Side-chain requirements of an antibody interface with a KTSC domain

The surface covered by the antibody was a largely helical face of a KTSC domain-containing protein from Methanoculleus, where hydrophobic side chains lay among charged ones and loops formed the rim. The binder was an Fv, comprising heavy-chain (HC) and light-chain (LC) variable domains. All structures and binding effects described here were computed, and none was measured.

Target sequence: MQSRVVASGAITSAEYDQHSGSLDILFGNGETFRYYGVPPDVYRGLMASTSPMAYFEVAIEGRYSFTRTTR

Starting Fv: VH: QVQLVETGGGLVQPGGSLRLSCEASEIDFSSYFWTWVRQAPGKGLEWVSLITRRGYTLLSDSLKGRFTVSRDNSKNTMNLEMNSLRAGDTAVYYCARYGAGGSGDMDVWGQGTTVTVSS VL: AIQLTQSPSSLSASVGDRVTITCQATHDVDSFYNWYQQKPGKAPKLLIYDISNLHTGVPSRFSGSGFGTTFTFTISSLQPEDIATYFCHQFVVDRNIFGPGTKVEIK

Structure prediction before any mutation:
């Protein structure tokens, strides 16, 4: 949903649809955020990072439109 | 306008520990990512670590397990805890602020604090 | 592993000369490139961010350009106050890499 929503908790999982460029990130608080137009390199970087939350904050948060999907 | 002041440097023996602090005069400290960069005598710049707005960290691969970075937004401070120090850790340690645009530009720097690891 | 080189490692030029420094990465990665000036005994100072953008307050004689693995930094007319070491910086999300620096002097 809207611009002031901040993901909280550590990343639990991420799922990427290469066809659409959609990246779904599940956070430890149970919230899922779907990010749109994410390049495959950004997804691969997230999966390879030793600190996924730091990667998320640097490379993903604030750079792509998103919706919040409550369970 | 924004000023960063590092403290905590000094002389330490190999195997010892030090804690560096960086205090910022910036009133929106919590809105920024912060970083440590070091420079050995006569050498170039070497990135040490960053800490995000939420307090998650990335460290240089060579320093993982020995250094820990943290921040205290209520005090406008970032800290670097250094353990198992070696001669190769001798350097001036700078704290710096990342610009908000996400380019990794370090747009404000402190004056540095000197760490000397010598037996 | 990704490394940055800078050439030349040092240079000496006259006031008014055009000075060019080259930064080269070993691999073409999606990253940001920034340039810093460091005067003796002082902390680094940001000059250029994201290849070609001048940081606030930086004189227009400084410029940057590049793409792929090769990036250049130029001082169009060297001034006495430009004596310093210049560092390129590659920001790759989970890594920050600095070039070795280029020392600029006035002859």
């Amino acid at each position: 949903m809207q611009s002031r929503v901040v993901a909280s908790g550590a990343i639990t999982s991420a799922e990427y649809d290469q066809h659409s460029g959609s990246l779904d990130i599940l956070f430890g608080n149970g919230e899922t955020f779907r990010y749109y137009g994410v390049p495959p390199d950004v997804y691969r970087g997230l999966m390879a990072s030793t600190s996924p939350m730091a990667y998320f904050e640097v490379a993903i948060e604030g750079r792509y439109s998103f919706t919040r999907t409550t369970r | 306008q924004v000023q960063l002041v590092e403290t905590g440097g000094g002389l330490v023996q190999p195997g010892g520990s030090l804690r560096l602090s960086c205090e910022a005069s910036e009133i929106d400290f919590s809105s920024y990512f912060w970083t440590w960069v070091r420079q050995a005598p006569g050498k170039g710049l070497e990135w040490v670590s960053l800490i995000t707005r939420r307090g998650y960290t990335l460290l240089s691969d060579s320093l993982k397990g020995r250094f820990t970075v943290s921040r205290d937004n209520s005090k406008n401070t970032m800290n670097l805890e250094m353990n198992s120090l070696r001669a190769g850790d001798t350097a001036v340690y700078y704290c710096a602020r990342y610009g908000a645009g996400g380019s990794g530009d370090m747009d404000v720097w402190g004056q540095g604090t000197t760490v000397t690891v010598s037996s | 592993a990704i490394q940055l080189t800078q050439s030349p490692s040092s240079l000496s030029a006259s006031v008014g000369d055009r000075v060019t420094i080259t930064c080269q990465a070993t691999h073409d990665v999606d990253s940001f490139y920034n340039w810093y000036q460091q005067k003796p005994g002082k902390a680094p100072k940001l000059l250029i961010y994201d290849i070609s953008n001048l940081h606030t307050g930086v004189p227009s004689r400084f410029s940057g350009s590049g793409f792929g693995t090769t990036f250049t930094f130029t001082i169009s007319s060297l001034q006495p106050e430009d004596i310093a070491t210049y560092f390129c910086h590659q920001f790759v999300v989970d890594r920050n890499i600095f070039g070795p620096g280029t020392k600029v002097e006035i002859k």

Residues were numbered sequentially along each chain, without an antibody numbering scheme. Binder residues are marked HC or LC, and unmarked residues belong to the target. Each candidate was made from, and compared with, the best design then available, termed the baseline.

With LC p.Asp30Ile and LC p.Phe32Trp, the first candidate was predicted to outperform the starting Fv. In CDR-L1, LC Asp30 had lacked a stable contact, whereas isoleucine rested against Pro39. LC Phe32 had only grazed Arg63, whereas the larger tryptophan lay against it. Nonpolar carbon suits proline, and an indole offers arginine a broad face, although the contributions could not be separated. The pair entered the baseline.

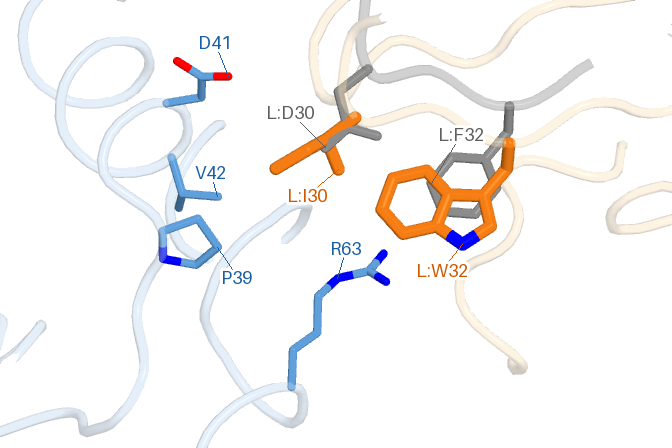
LC p.Asp30Ile and LC p.Phe32Trp near Pro39 and Arg63, with old side chains gray, new ones orange and target residues blue. Here and below, any dashes link polar atoms that lie close in one sampled model; some don't hold up in repeat predictions, and the text doesn't count them.

The mutations LC p.Val93Tyr and LC p.Asp94Glu enhanced predicted affinity. In CDR-L3, LC Val93 had touched Tyr55 and Ala59, and tyrosine extended this footprint to Val42, Val58 and Arg63, as suits a large ring on a mostly nonpolar patch. The longer LC Glu94 kept the aspartate's contact with Tyr55 and reached Ser49, forming a hydrogen bond. Both were carried forward.

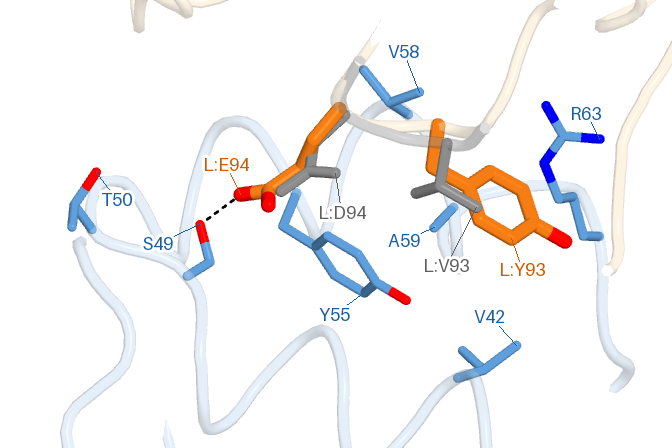
LC p.Val93Tyr and LC p.Asp94Glu with Val42, Ser49, Tyr55, Val58 and Arg63.

Modelling suggested that HC p.Arg54Lys with LC p.Tyr93Gln greatly hindered recognition. In CDR-H2, HC Arg54 had formed salt bridges with Glu57 and Glu61. Lysine kept the bridge to Glu61 but lost that to Glu57, along with contact with Met53 and a hydrogen bond to the Ala7 backbone. LC Gln93 gave up Val42, Val58 and Arg63. Either loss could have mattered, and the baseline stood.

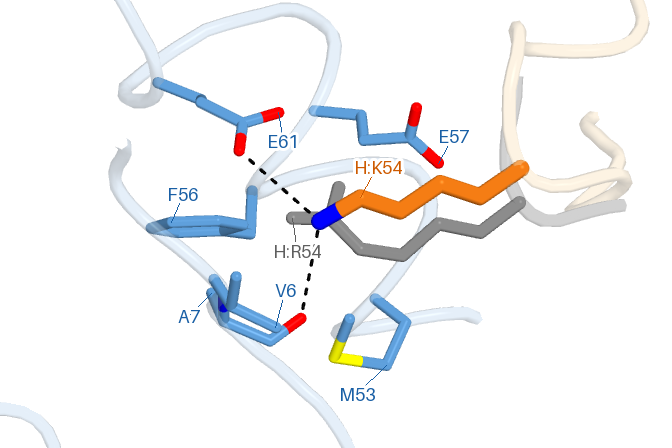
HC p.Arg54Lys with Ala7, Met53, Glu57 and Glu61.

Introducing HC p.Leu58Ile and LC p.Glu94Asp gave a candidate expected to bind better than the baseline. HC Ile58 met Ala54 just as leucine had, while the restored LC Asp94 kept Tyr55 and relinquished Ser49. These contacts did not explain the gain, but implied that the Ser49 hydrogen bond was dispensable. This candidate became the baseline.

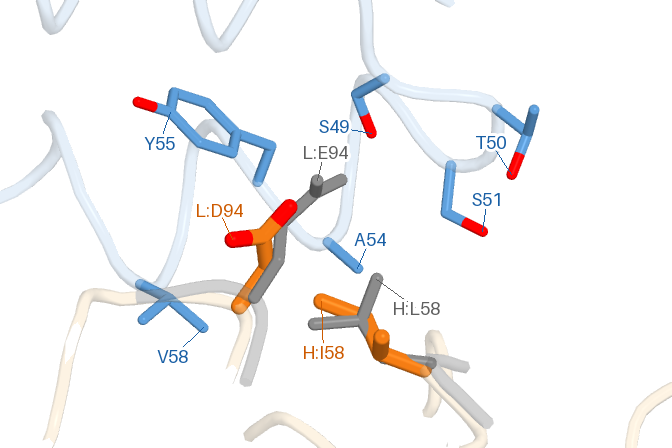
HC p.Leu58Ile and LC p.Glu94Asp with Ser49, Ala54 and Tyr55.

The combination of HC p.Arg54Ser and LC p.Asp94Leu sharply reduced predicted affinity and was discarded. The complex could not be modelled reliably, so the new contacts were unknown. Serine could not, however, reproduce the ionic pairing of HC Arg54 with Glu57 and Glu61, and leucine removed a charge beside Tyr55.

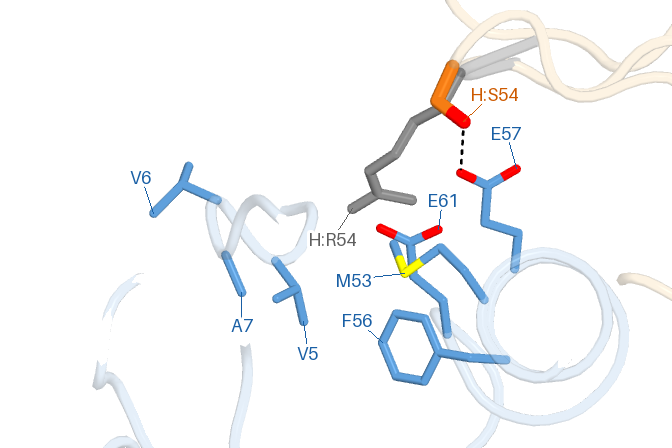
HC p.Arg54Ser with Met53, Glu57 and Glu61.

The model indicated that HC p.Phe33His with HC p.Gly102Thr left recognition about the same. In CDR-H1, histidine preserved the phenylalanine's contacts with Glu57 and Val58, plausibly as a flat ring of similar size. In CDR-H3, threonine kept the glycine's hydrogen bond to Arg63, which needed only the binder's backbone. Elsewhere, HC Arg53 gained a salt bridge with Glu61 while LC Tyr93 lost much of its packing. The baseline was retained.

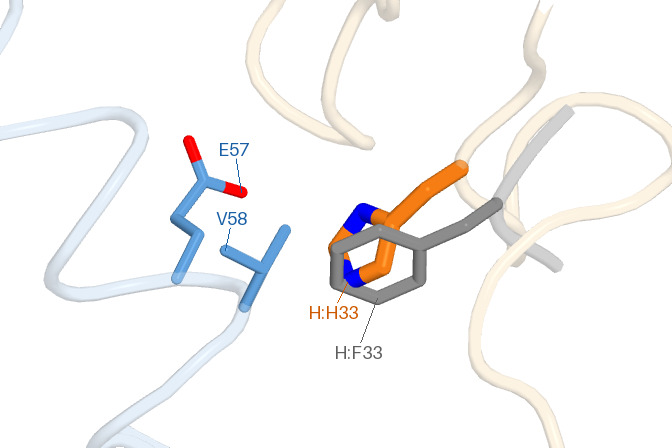
HC p.Phe33His with Glu57 and Val58.

Against HC p.Arg54Ser with HC p.Asp105Asn, the baseline was predicted to be much the better binder, and it remained. HC Ser54 hydrogen-bonded to Glu57 but lacked the arginine's salt bridges and packing, and HC Arg53 now approached the like-charged Arg4. Neither residue at HC position 105 held a steady contact, making the missing arginine the likelier cause.

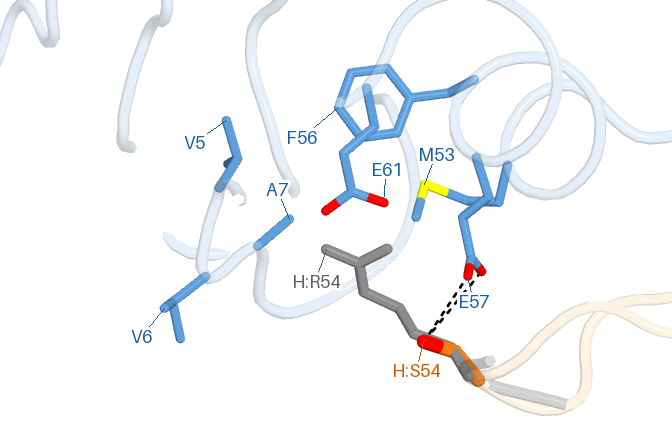
HC p.Arg54Ser beside Ala7, Glu57 and Glu61.

Pairing HC p.Arg54Lys with LC p.Tyr93Ile lowered computed affinity greatly. Lysine still lay against Glu57 but formed no salt bridge, suggesting that its compact amine spanned the glutamates less well than a broad guanidinium. LC Ile93 kept Ala59 and touched Tyr55, but left Val42, Val58 and Arg63. Neither mutation was kept.

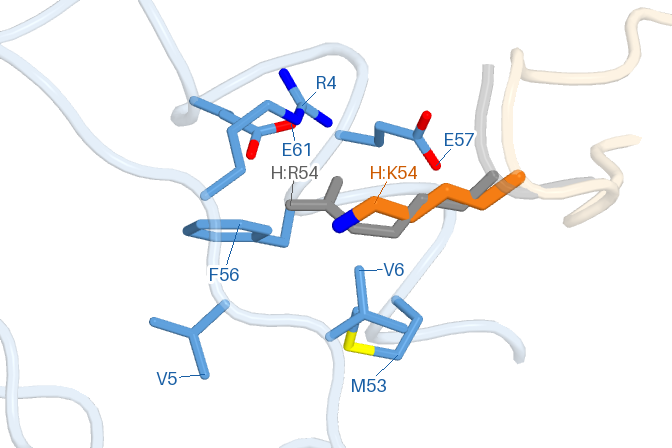
HC p.Arg54Lys with Arg4, Glu57 and Glu61.

According to the model, HC p.Thr52Glu with HC p.Arg54Tyr severely hindered recognition. HC Thr52 had touched Ala54 and hydrogen-bonded to Glu57. No dependable arrangement emerged for the candidate, but adding a carboxylate near Glu57 while removing the neighbouring positive charge would be expected to cause repulsion. The baseline was unchanged.

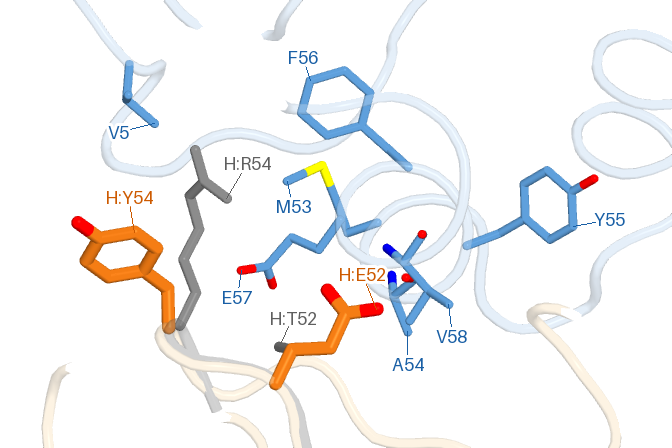
HC p.Thr52Glu and HC p.Arg54Tyr, laid onto the earlier design's pose, with Ala54 and Glu57.

With HC p.Phe33Leu and LC p.Asp94Pro, the candidate was expected to bind far less well than the baseline and was set aside. HC Leu33 kept Val58 but lost Glu57, and LC Pro94 left Tyr55. HC Thr57 also lost its backbone hydrogen bond to Ser51, and LC Tyr93 parted from Val42 and Ala59. New salt bridges from HC Arg53 to Glu57 and Glu61 apparently did not compensate.

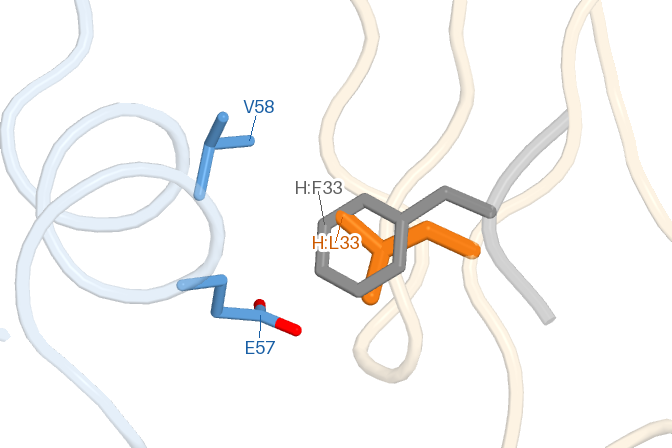
HC p.Phe33Leu with Glu57 and Val58.

The mutations HC p.Phe33Gly and LC p.Asp94Leu markedly reduced predicted affinity. LC Leu94 added Ala54 and Val58 to the existing Tyr55 contact, but HC Gly33 had no side chain to cover Glu57 and Val58. HC Leu50 also left Val58, and the Ser51 hydrogen bond disappeared. Extra nonpolar contact from the LC seemingly could not replace the HC ring, and the baseline held.

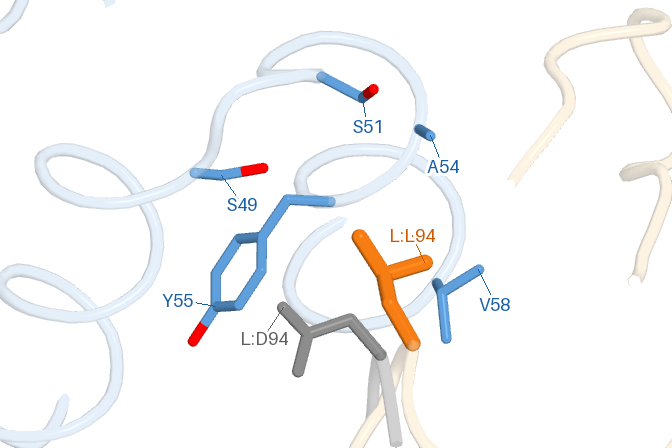
LC p.Asp94Leu with Ala54, Tyr55 and Val58.

Modelling suggested that HC p.Phe33Arg with LC p.Tyr93Val strongly impaired recognition. Despite its complementary charge, HC Arg33 lost Glu57 and retained only Val58, so shape probably mattered more than charge here. LC Val93 touched Tyr55, Val58 and Ala59 but fell short of Val42 and Arg63. Both were dropped.

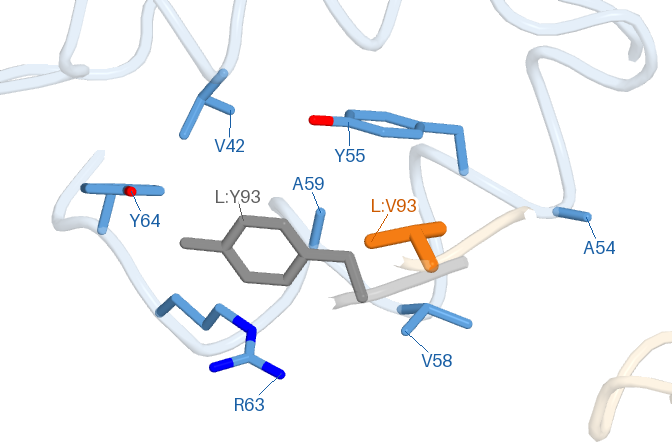
LC p.Tyr93Val with Val42, Tyr55, Val58, Ala59 and Arg63.

Given HC p.Tyr56Ile and HC p.Gly102Tyr, the baseline was predicted to remain by far the better binder. HC Tyr56 had covered Met53 and Ala54, and HC Gly102 had bonded to Arg63 through its backbone. The candidate's placement was too uncertain to assign contacts. Loss of a flat ring or crowding in CDR-H3 could have been responsible, and neither mutation was adopted.

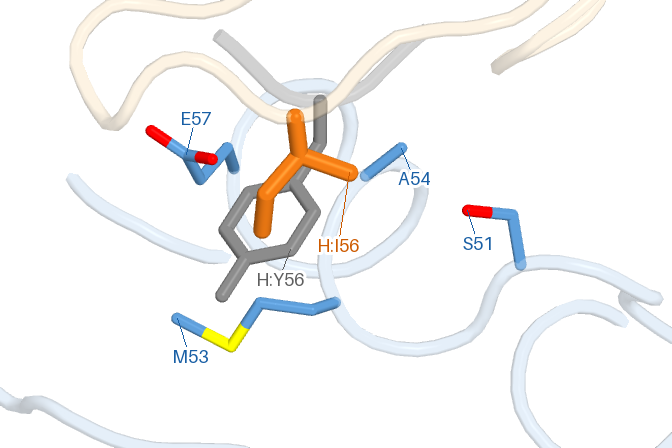
HC p.Tyr56Ile with Met53 and Ala54.

Together, HC p.Leu50Phe and LC p.Tyr93Arg reduced computed affinity. HC Phe50 contacted Val58 as leucine had. LC Arg93 kept Ala59 and hydrogen-bonded to Tyr64, but abandoned Val42 and Val58 and brought positive charge close to Arg63. Repulsion and lost packing were plausible causes, and the baseline stayed.

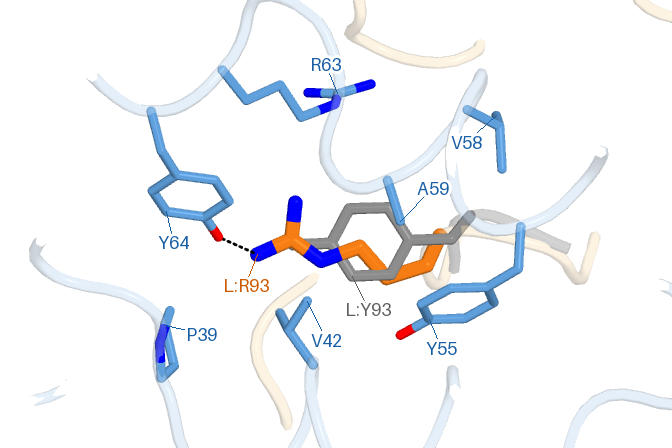
LC p.Tyr93Arg with Val42, Val58, Ala59, Arg63 and Tyr64.

The model indicated that HC p.Phe33Trp with LC p.Asp94Ile greatly hindered recognition. Tryptophan retained Val58 but lost Glu57, and HC Leu50 parted from Val58, hinting that this ring was too large. LC Ile94 still met Tyr55, although removing the aspartate may also have contributed. The candidate was not retained.

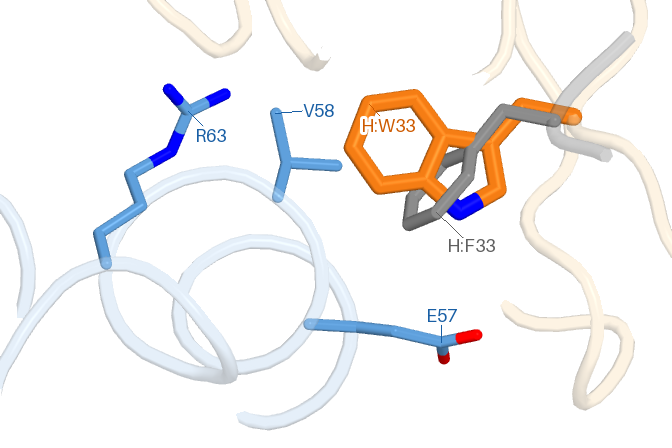
HC p.Phe33Trp with Glu57, Val58 and Arg63.

With HC p.Tyr56Phe and LC p.Trp32Phe, the baseline was expected to be roughly matched as a binder, and it was kept. HC Phe56 still covered Met53 and Ala54, suggesting that the hydroxyl was unnecessary. LC Phe32 again only brushed Arg63. Unless the mutations offset each other, the tryptophan contributed little, and the earlier CDR-L1 gain may have owed more to LC Ile30.

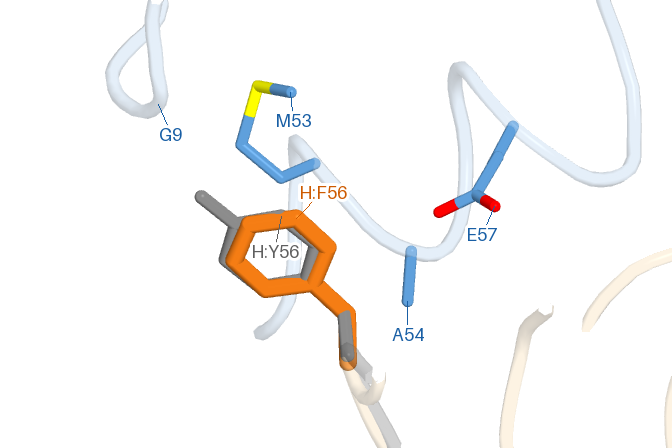
HC p.Tyr56Phe with Met53, Ala54 and Glu57.

The mutations HC p.Phe33Val and LC p.Phe91Val lowered predicted affinity. Both phenylalanines had rested against Val58, the HC ring also meeting Glu57, whereas neither valine maintained a contact. LC Tyr93 additionally exchanged Val58 and Arg63 for Asp41. The shorter side chains probably left Val58 poorly enclosed, and the baseline persisted.

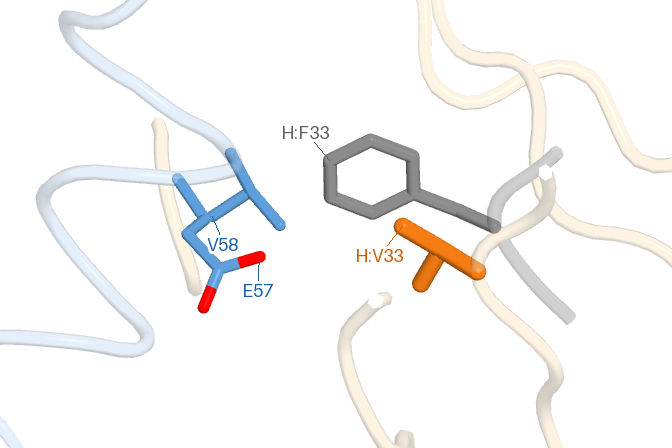
HC p.Phe33Val with Glu57 and Val58.

Modelling suggested that HC p.Arg54Ser with LC p.Ser31Thr severely hindered recognition. LC position 31 made no lasting contact before or after. HC Ser54 hydrogen-bonded to Arg4 and Glu57, and HC Arg53 paired with Glu61, yet these apparently could not replace the salt bridges of HC Arg54. The candidate was discarded.

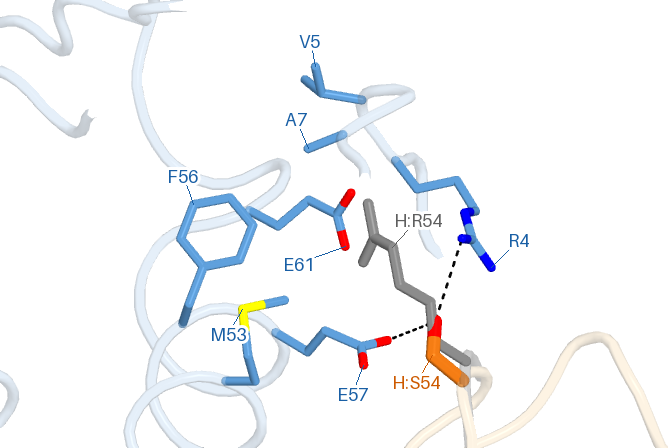
HC p.Arg54Ser with Arg4, Glu57 and Glu61.

The best design overall was therefore the fourth candidate, which differed from the start by HC p.Leu58Ile, LC p.Asp30Ile, LC p.Phe32Trp and LC p.Val93Tyr. Its interface was modelled with confidence, and it was predicted to bind far better than the starting Fv.

Final Fv: VH: QVQLVETGGGLVQPGGSLRLSCEASEIDFSSYFWTWVRQAPGKGLEWVSLITRRGYTILSDSLKGRFTVSRDNSKNTMNLEMNSLRAGDTAVYYCARYGAGGSGDMDVWGQGTTVTVSS VL: AIQLTQSPSSLSASVGDRVTITCQATHDVISWYNWYQQKPGKAPKLLIYDISNLHTGVPSRFSGSGFGTTFTFTISSLQPEDIATYFCHQFVYDRNIFGPGTKVEIK

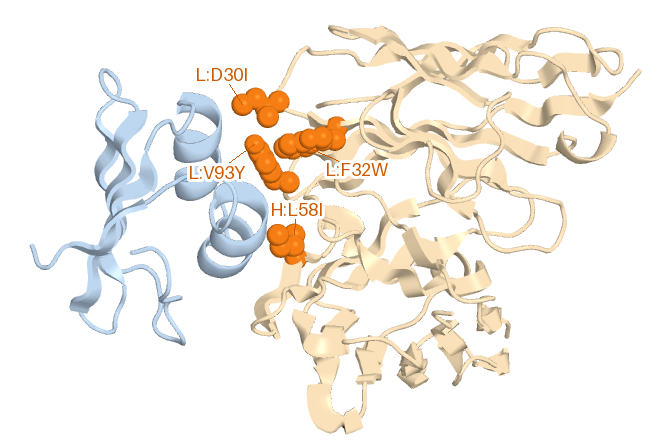
The final complex, with the target pale blue, the binder pale orange and side chains differing from the start as orange spheres.

Although mutations were always paired and individual roles were inferred, the predictions favored an interface centred on Glu57, Val58 and Glu61. The glutamates were best served by HC Arg54, with HC Thr52 as a neutral hydrogen-bonding neighbour. Val58 suited a modest ring at HC position 33, phenylalanine or possibly histidine, alongside HC Leu50 and LC Phe91. Around this centre, the predictions favored LC Tyr93 across Val42, Val58, Ala59 and Arg63, an aromatic ring at HC position 56 over Met53 and Ala54, and nonpolar HC Ile58 and LC Ile30 against Ala54 and Pro39. LC Asp94 suited Tyr55, while Arg63 accepted either LC Trp32 or LC Phe32 and a small residue at HC position 102.

The predictions argued against replacing HC Arg54, even with lysine, against non-aromatic or oversized residues at HC position 33, and against smaller residues at LC position 93 or nonpolar ones at LC position 94. They also disfavored placing negative charge beside Glu57 or positive charge beside Arg63.